# Designing a nanobody against a fungal cupredoxin

The surface that the nanobody covers on its target, a cupredoxin from Pleosporales, is made of loops. It is largely nonpolar, with leucines, prolines and phenylalanines among a few small polar residues.

Target sequence: MFSSTLVALAALPLAFAQYYPQANATSTYAPSASGTAAPAVQTVTVGLGGLIFTPDTIHAKAGEKIAFEFYPKNHSVVQADFDNPCNPSDNAIFSGFFPTTAPGPNEKTFEITVKDDKPIWLYCAALLPSPHCAQGMVAVINPP

Starting nanobody: EVQLVESGGGLVQAGGSLRLSCVASGIIFDDDTMAWYRQPPGNERDWVATISDSETDYADSVKGRFTVSRDNAKNTLYLQMNSLEPEDTATYYCWDNDDLIWGQGTLVTVSS

Folding the sequences together gives this model.
């Protein structure tokens, strides 16, 4: 019986990482709004032009941030284990779903901070019109 | 704690029908995308059907024979399985795609 394969960070969950003027929870974005200078923030589009992350291979150092922008129709970012694709890992990164009206992007984004140089395997968990992950909607941060 | 509990599995002869139910507790799933998966003995878990709002989709192997539906007032997801074949033998799992939660599974055995 699964009693919660779910992410404890469900907390984050629902929620998305967002931008805010301050307070925070996310979607409207970040600590800030990321205007940090950070050249340390990379943007990945999710669903622009098809069932695809662009780029689908990301290189980032610890401390760098990756912001995911969502495009029509409905997509997500979920972490999987390498040897169990299309299924969430324990304590997986999980953005929730971002239904988006054309042309996009969604006004809300999802942002993560990379913690180390280990690979992070990602996929979209949307299941309509058919499972997106089975159609190749996957990405990797810091491939081995 | 959120739980999904399947029921309705059992032994049925080829050509027969079963209806599986999946009851959620701890959440109300009325707008969630829900799915059925199955795991044949000794094999990996395979996707069977998805429902989101009124939109549904099915694996090719079950199209025309299986119907997914839900009753939001009862917080219950259903899978009507008709014209069952021995190849449909599996443990069937309910999946809440929005919360990433599996049910416990219910075994369906189709004998010839």
């Amino acid at each position: 019986m699964f009693s919660s394969t779910l992410v404890a960070l469900a907390a984050l969950p629902l929620a998305f990482a967002q931008y805010y003027p301050q307070a925070n929870a996310t979607s409207t974005y970040a600590p800030s709004a990321s205007g940090t200078a950070a050249p340390a923030v990379q943007t990945v589009t999710v669903g622009l032009g098809g069932l695809i992350f662009t780029p689908d291979t990301i290189h980032a150092k610890a401390g760098e941030k990756i912001a995911f922008e969502f495009y029509p129709k409905n997509h997500s970012v979920v972490q999987a284990d390498f040897d169990n694709p299309c299924n969430p890992s324990d304590n997986a990164i999980f953005s929730g779903f971002f239904p988006t009206t054309a042309p996009g992007p969604n006004e809300k984004t999802f942002e993560i901070t990379v913690k180390d140089d280990k690979p992070i395997w990602l996929y979209c968990a949307a299941l309509l019109p058919s499972p997106h992950c089975a159609q190749g909607m996957v990405a990797v941060i810091n491939p081995p | 704690e959120v739980q999904l509990v399947e029921s309705g599995g059992g032994l049925v002869q080829a050509g027969g029908s079963l209806r599986l139910s999946c009851v959620a507790s701890g959440i109300i799933f009325d707008d969630d995308t829900m799915a059925w998966y199955r795991q044949p003995p000794g094999n990996e878990r395979d996707w069977v059907a998805t429902i989101s709002d009124s939109e549904t989709d099915y694996a090719d192997s079950v199209k025309g024979r299986f119907t997914v539906s839900r009753d939001n007032a009862k917080n219950t997801l259903y899978l009507q399985m008709n014209s069952l074949e021995p190849e449909d033998t599996a443990t069937y799992y309910c999946w809440d795609n929005d919360d990433l939660i599996w049910g416990q599974g219910t075994l369906v055995t189709v004998s010839s």

Numbering runs sequentially along each chain, without an antibody scheme. The target's patch comprises V78, N87, P88, F94, F97 and the stretch from A125 to P131. All structures, and all verdicts on whether binding rises, falls or holds, are computed rather than measured. Each round makes one mutation in the template, the best design so far.

## Round 1: A to P at position 35

A35 lies in the binder's CDR1. The starting design cannot be placed reliably on the target, so its contacts are unknown. With proline here, the binder is predicted to bind less tightly. The pose remains uncertain, leaving no contacts to explain the loss, and alanine stays.

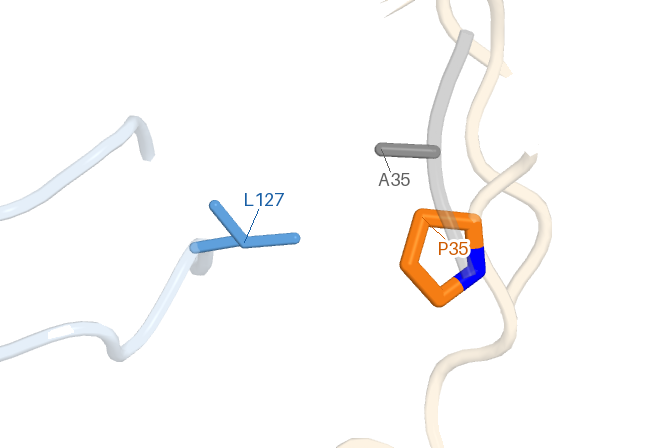
A to P at position 35 near target L127, with the old side chain gray, the new one orange and the target's residues blue. These views use one predicted model apiece and draw its polar contacts as dashes; the description keeps to bonds found in a majority of the models.

## Round 2: D to R at position 99

D99, in CDR3, likewise has no known partner. The model estimates that arginine greatly boosts binding, and this variant becomes the template. R99 makes no lasting contact with the target, so any benefit is probably indirect, perhaps through the charge or shape of this acidic loop.

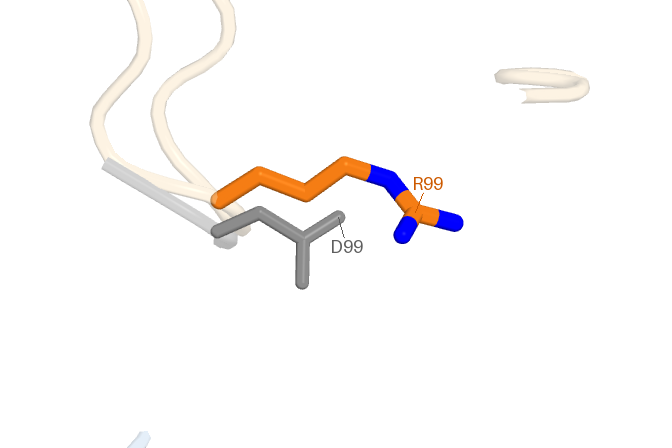
D to R at position 99, with no target residue close enough to draw.

## Round 3: T to M at position 50

T50, in CDR2, rests against target L127 and L128. The methionine variant's predicted binding is far weaker than the template's. It has no dependable pose, which suggests that a longer side chain does not fit here, even a nonpolar one.

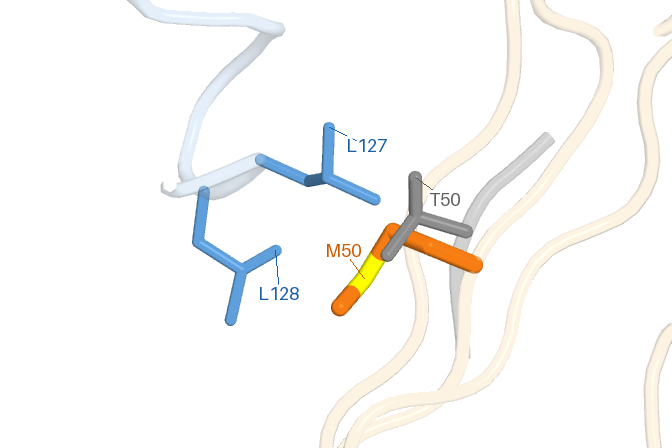
T to M at position 50, beside target L127 and L128.

## Round 4: S to D at position 52

S52, also in CDR2, only grazes target L128. Computed affinity with aspartate turns out lower. D52 presses more closely on L128 and the binder moves. A carboxylate beside a leucine may be a poor substitute for a small neutral hydroxyl, so serine stays.

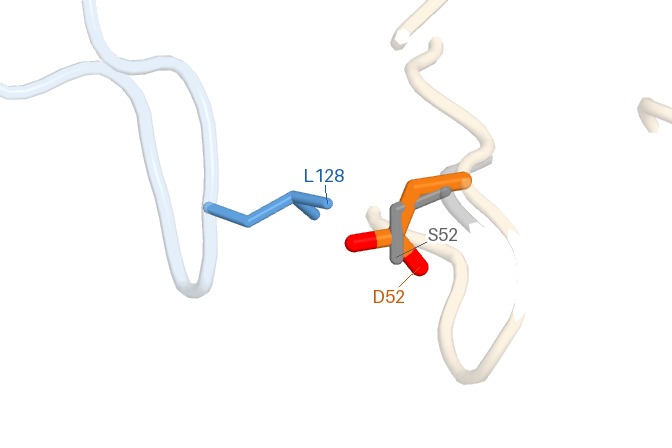
S to D at position 52, beside target L128.

## Round 5: T to D at position 50

The template's T50 sits against target L127 and L128. With aspartate, the binder is expected to bind far less tightly, and its placement becomes uncertain. Aspartate is close to threonine in size, so the likely problem is burying a charge against leucines.

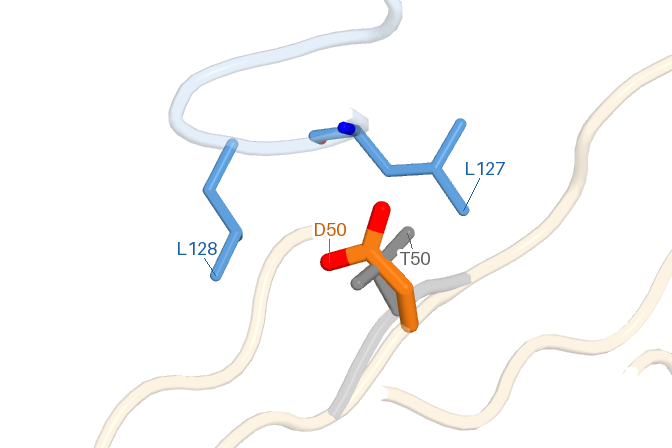
T to D at position 50, laid onto the earlier design's pose, with target L127 and L128.

## Round 6: D to G at position 57

D57, in CDR2, leans on target P129 and hydrogen-bonds to S130. The model estimates that glycine raises binding greatly, and the mutation joins the template.

G57 only brushes L128 and P129, but the binder settles differently. Its W47 now meets target S130, and its T50 hydrogen-bonds to the backbone of L127. Removing the charged side chain plausibly lets the loop seat better, which can be worth more than one hydrogen bond.

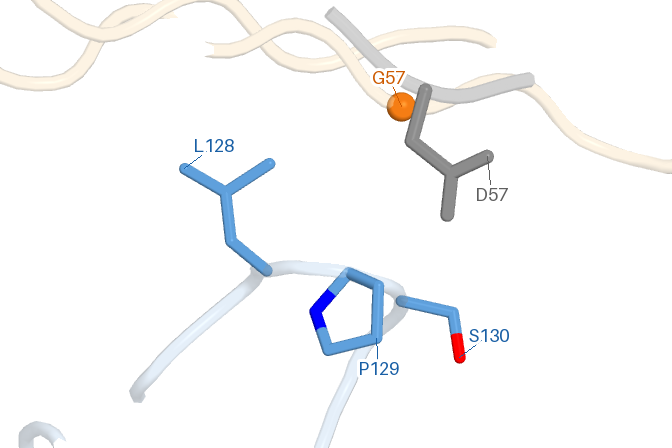
D to G at position 57, with target L128, P129 and S130.

## Round 7: W to Q at position 95

W95, in CDR3, lies against target P88. Predicted binding of the glutamine variant is stronger than the template's, so it is carried forward.

Q95 makes only glancing contact with target L127, and the backbone hydrogen bond from binder T50 disappears. However, binder Y37 gains contact with L127, and binder L100 reaches target V78. The bulky indole may have been holding these neighbors away from the surface.

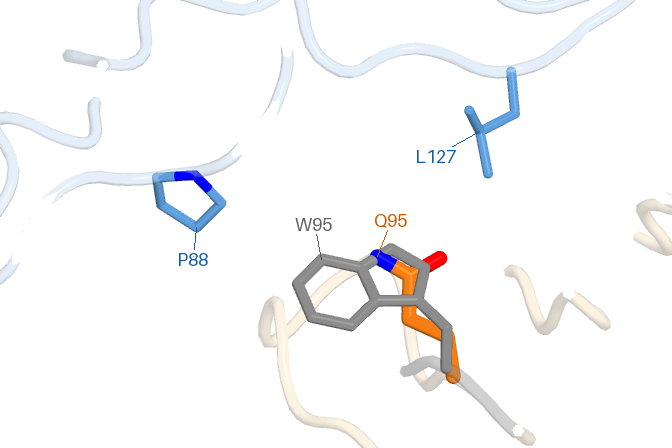
W to Q at position 95, with target P88 and L127.

## Round 8: D to E at position 30

D30, in CDR1, has no consistent partner on the target. Computed affinity with glutamate is essentially unchanged. The pose moves, but E30 finds no partner either, as suits a like-for-like swap outside the interface. The template keeps aspartate.

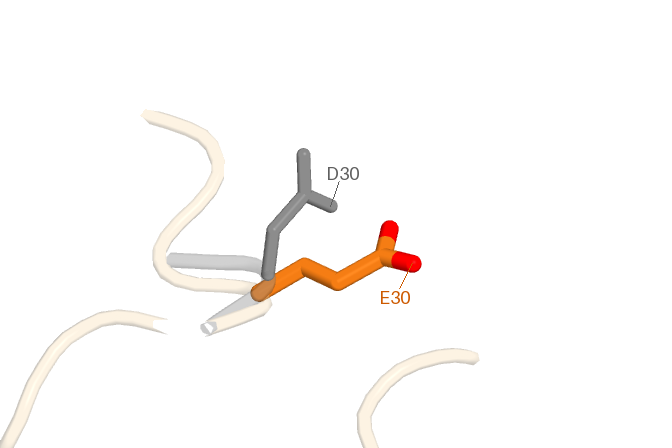
D to E at position 30, with the old binder laid onto the new pose and no target residue close enough to draw.

## Round 9: D to M at position 98

D98, in CDR3, lightly touches target F94 and F97. With methionine, the binder is predicted to bind about as tightly. M98 packs against F97, a natural pairing, but the accompanying change of pose may offset any gain. The mutation is not kept.

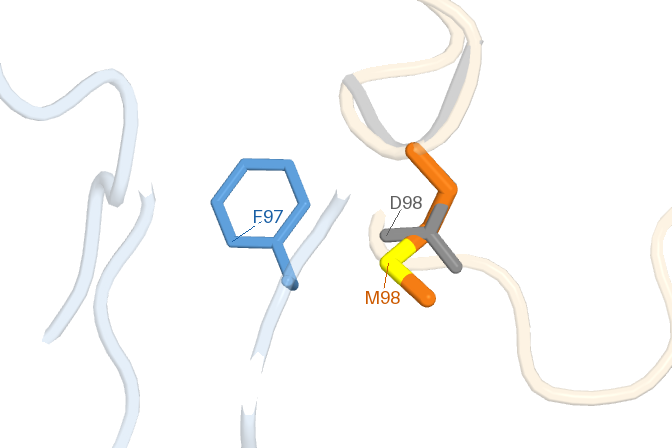
D to M at position 98, beside target F97.

## Round 10: L to I at position 100

L100, in CDR3, nestles against target V78, P88 and F94. The model estimates that isoleucine sharply diminishes binding, so leucine stays. I100 keeps P88 and F94 but loses V78. Isoleucine branches closer to the backbone, which probably makes it the wrong shape to fill this hollow.

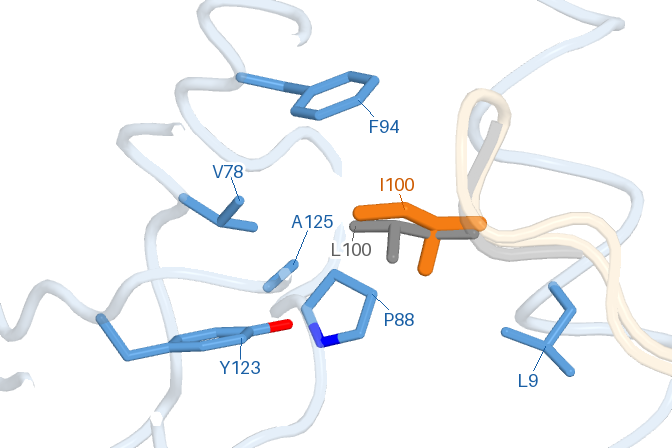
L to I at position 100, with the old binder laid onto the new pose, among target residues including V78, P88 and F94.

## Round 11: L to F at position 100

L100 again starts in contact with target V78, P88 and F94. The phenylalanine variant's predicted binding is on par with the template's. F100 keeps all three partners and adds A125, while binder Y37 loses target L127. These changes may cancel, and leucine is retained. Both residues branch farther out than isoleucine, and both reach V78.

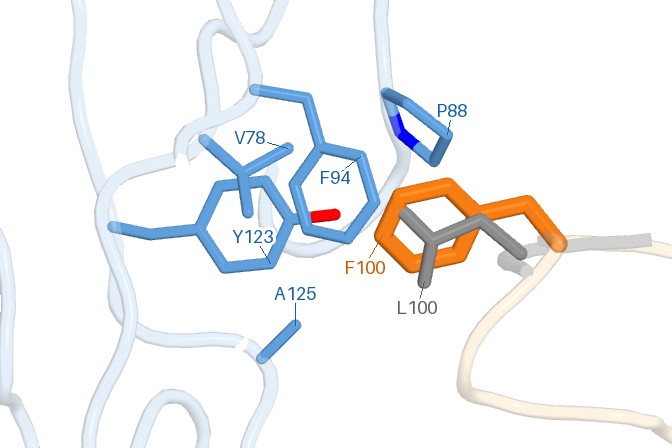
L to F at position 100, with target V78, P88, F94, Y123 and A125.

## Round 12: S to A at position 52

S52 in CDR2 skims target L128. Computed affinity with alanine comes out lower, and serine stays. A52 touches L128 just as lightly, but binder Y37 parts from target L127. Since aspartate also falls short, serine's hydroxyl may help shape CDR2, although the contacts do not show this.

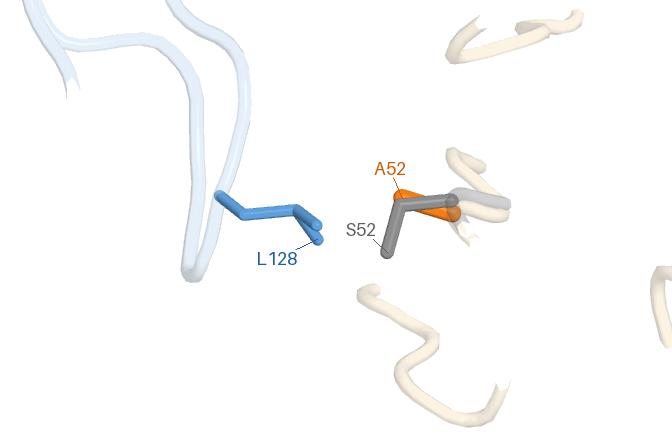
S to A at position 52, beside target L128.

## Round 13: T to E at position 50

T50 contacts the target's leucine pair, L127 and L128. With glutamate, the binder is expected to bind much less tightly, and no reliable pose emerges. Glutamate combines the suspected faults of methionine and aspartate: extra length and a charge.

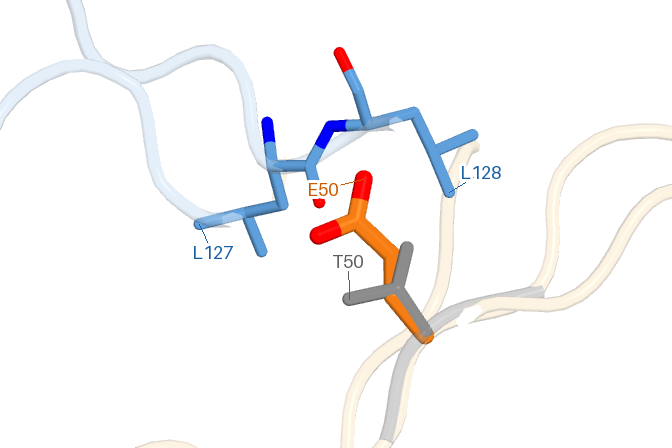
T to E at position 50, laid onto the earlier design's pose, with target L127 and L128.

## Round 14: E to S at position 55

E55, in CDR2, lies along target L128. The model estimates that serine greatly reduces binding, so glutamate stays. S55 scarcely reaches L128, and the binder repositions. Glutamate's methylene groups probably cover the leucine while its charge stays in water, something serine is too short to do.

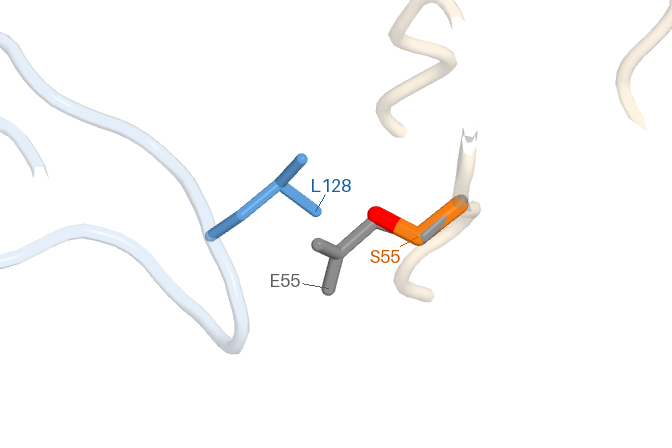
E to S at position 55, with the old binder laid onto the new pose, beside target L128.

## Round 15: G to S at position 57

G57 makes faint contact with target L128 and P129. The serine variant's predicted binding roughly matches the template's, and glycine is retained. S57 hydrogen-bonds to the backbone of P129, while binder Y37 loses target L127. The gain in round 6 therefore seems to come from removing aspartate more than from any special property of glycine.

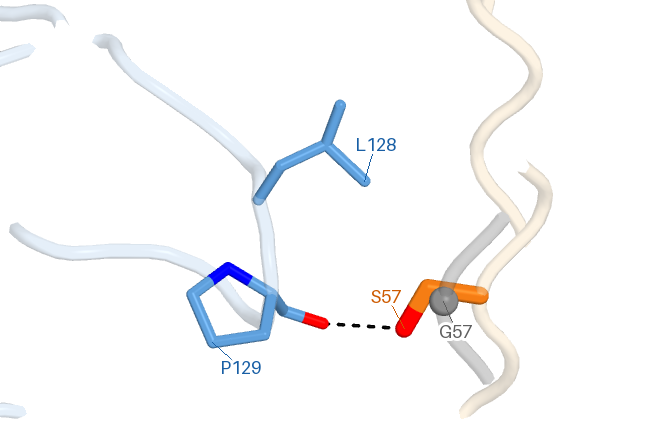
G to S at position 57, with target L128 and P129.

## Round 16: T to W at position 50

T50 is seated against target L127 and L128. Computed affinity with tryptophan turns out far lower, so threonine stays. W50 touches L127, L128 and P129 and hydrogen-bonds to the backbone of L127 and P129. Yet the pose changes, and binder Y37 comes away from L127. The large ring probably gains its own contacts at the expense of the overall fit.

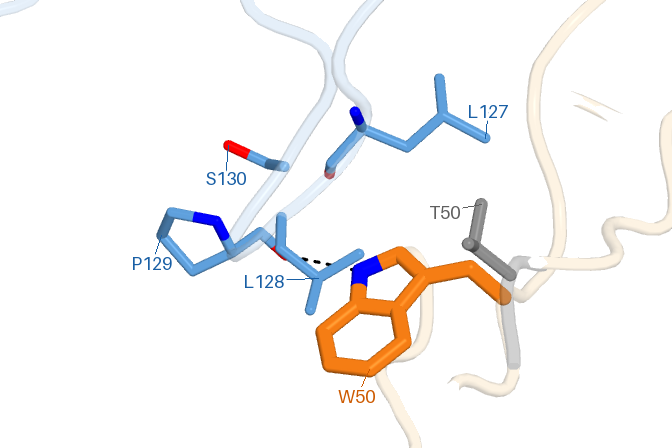
T to W at position 50, with target L127, L128, P129 and S130.

## What this target wants from a binder

The best design is the round 7 template, carrying D to R at position 99, D to G at position 57 and W to Q at position 95. It is predicted to bind far better than the start, with a confidently modelled interface.

Final nanobody: EVQLVESGGGLVQAGGSLRLSCVASGIIFDDDTMAWYRQPPGNERDWVATISDSETGYADSVKGRFTVSRDNAKNTLYLQMNSLEPEDTATYYCQDNDRLIWGQGTLVTVSS

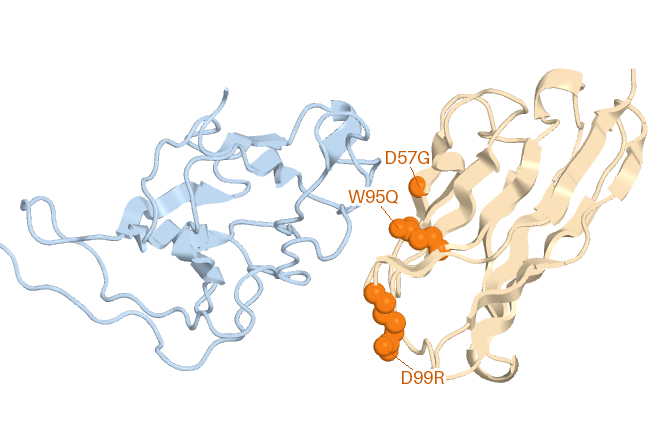
The final complex, with the target pale blue, the binder pale orange and the side chains that differ from the start as orange spheres.

The predictions favor close coverage of the target's L127 and L128. Binder Y37, T50 and N97 surround L127, while T50 and E55 cover L128. N97 also hydrogen-bonds to the backbone of target A125, and binder W47 rests on S130 and P131. Positions 37, 47 and 97 are never varied, so their role is inferred from structure alone. At a second site, binder L100 fills the space between target V78, P88 and F94.

On the binder, the predictions favor small, neutral threonine at 50, serine at 52, a side chain with glutamate's reach at 55, and leucine or phenylalanine at 100. They also prefer glycine or serine at 57, glutamine over tryptophan at 95, and arginine over aspartate at 99.

They argue against bulk or negative charge at 50, aspartate or alanine at 52, a short residue at 55, aspartate at 57 and isoleucine at 100. None of the three retained residues makes a substantial contact itself, so judge a mutation by how the whole modelled interface fits.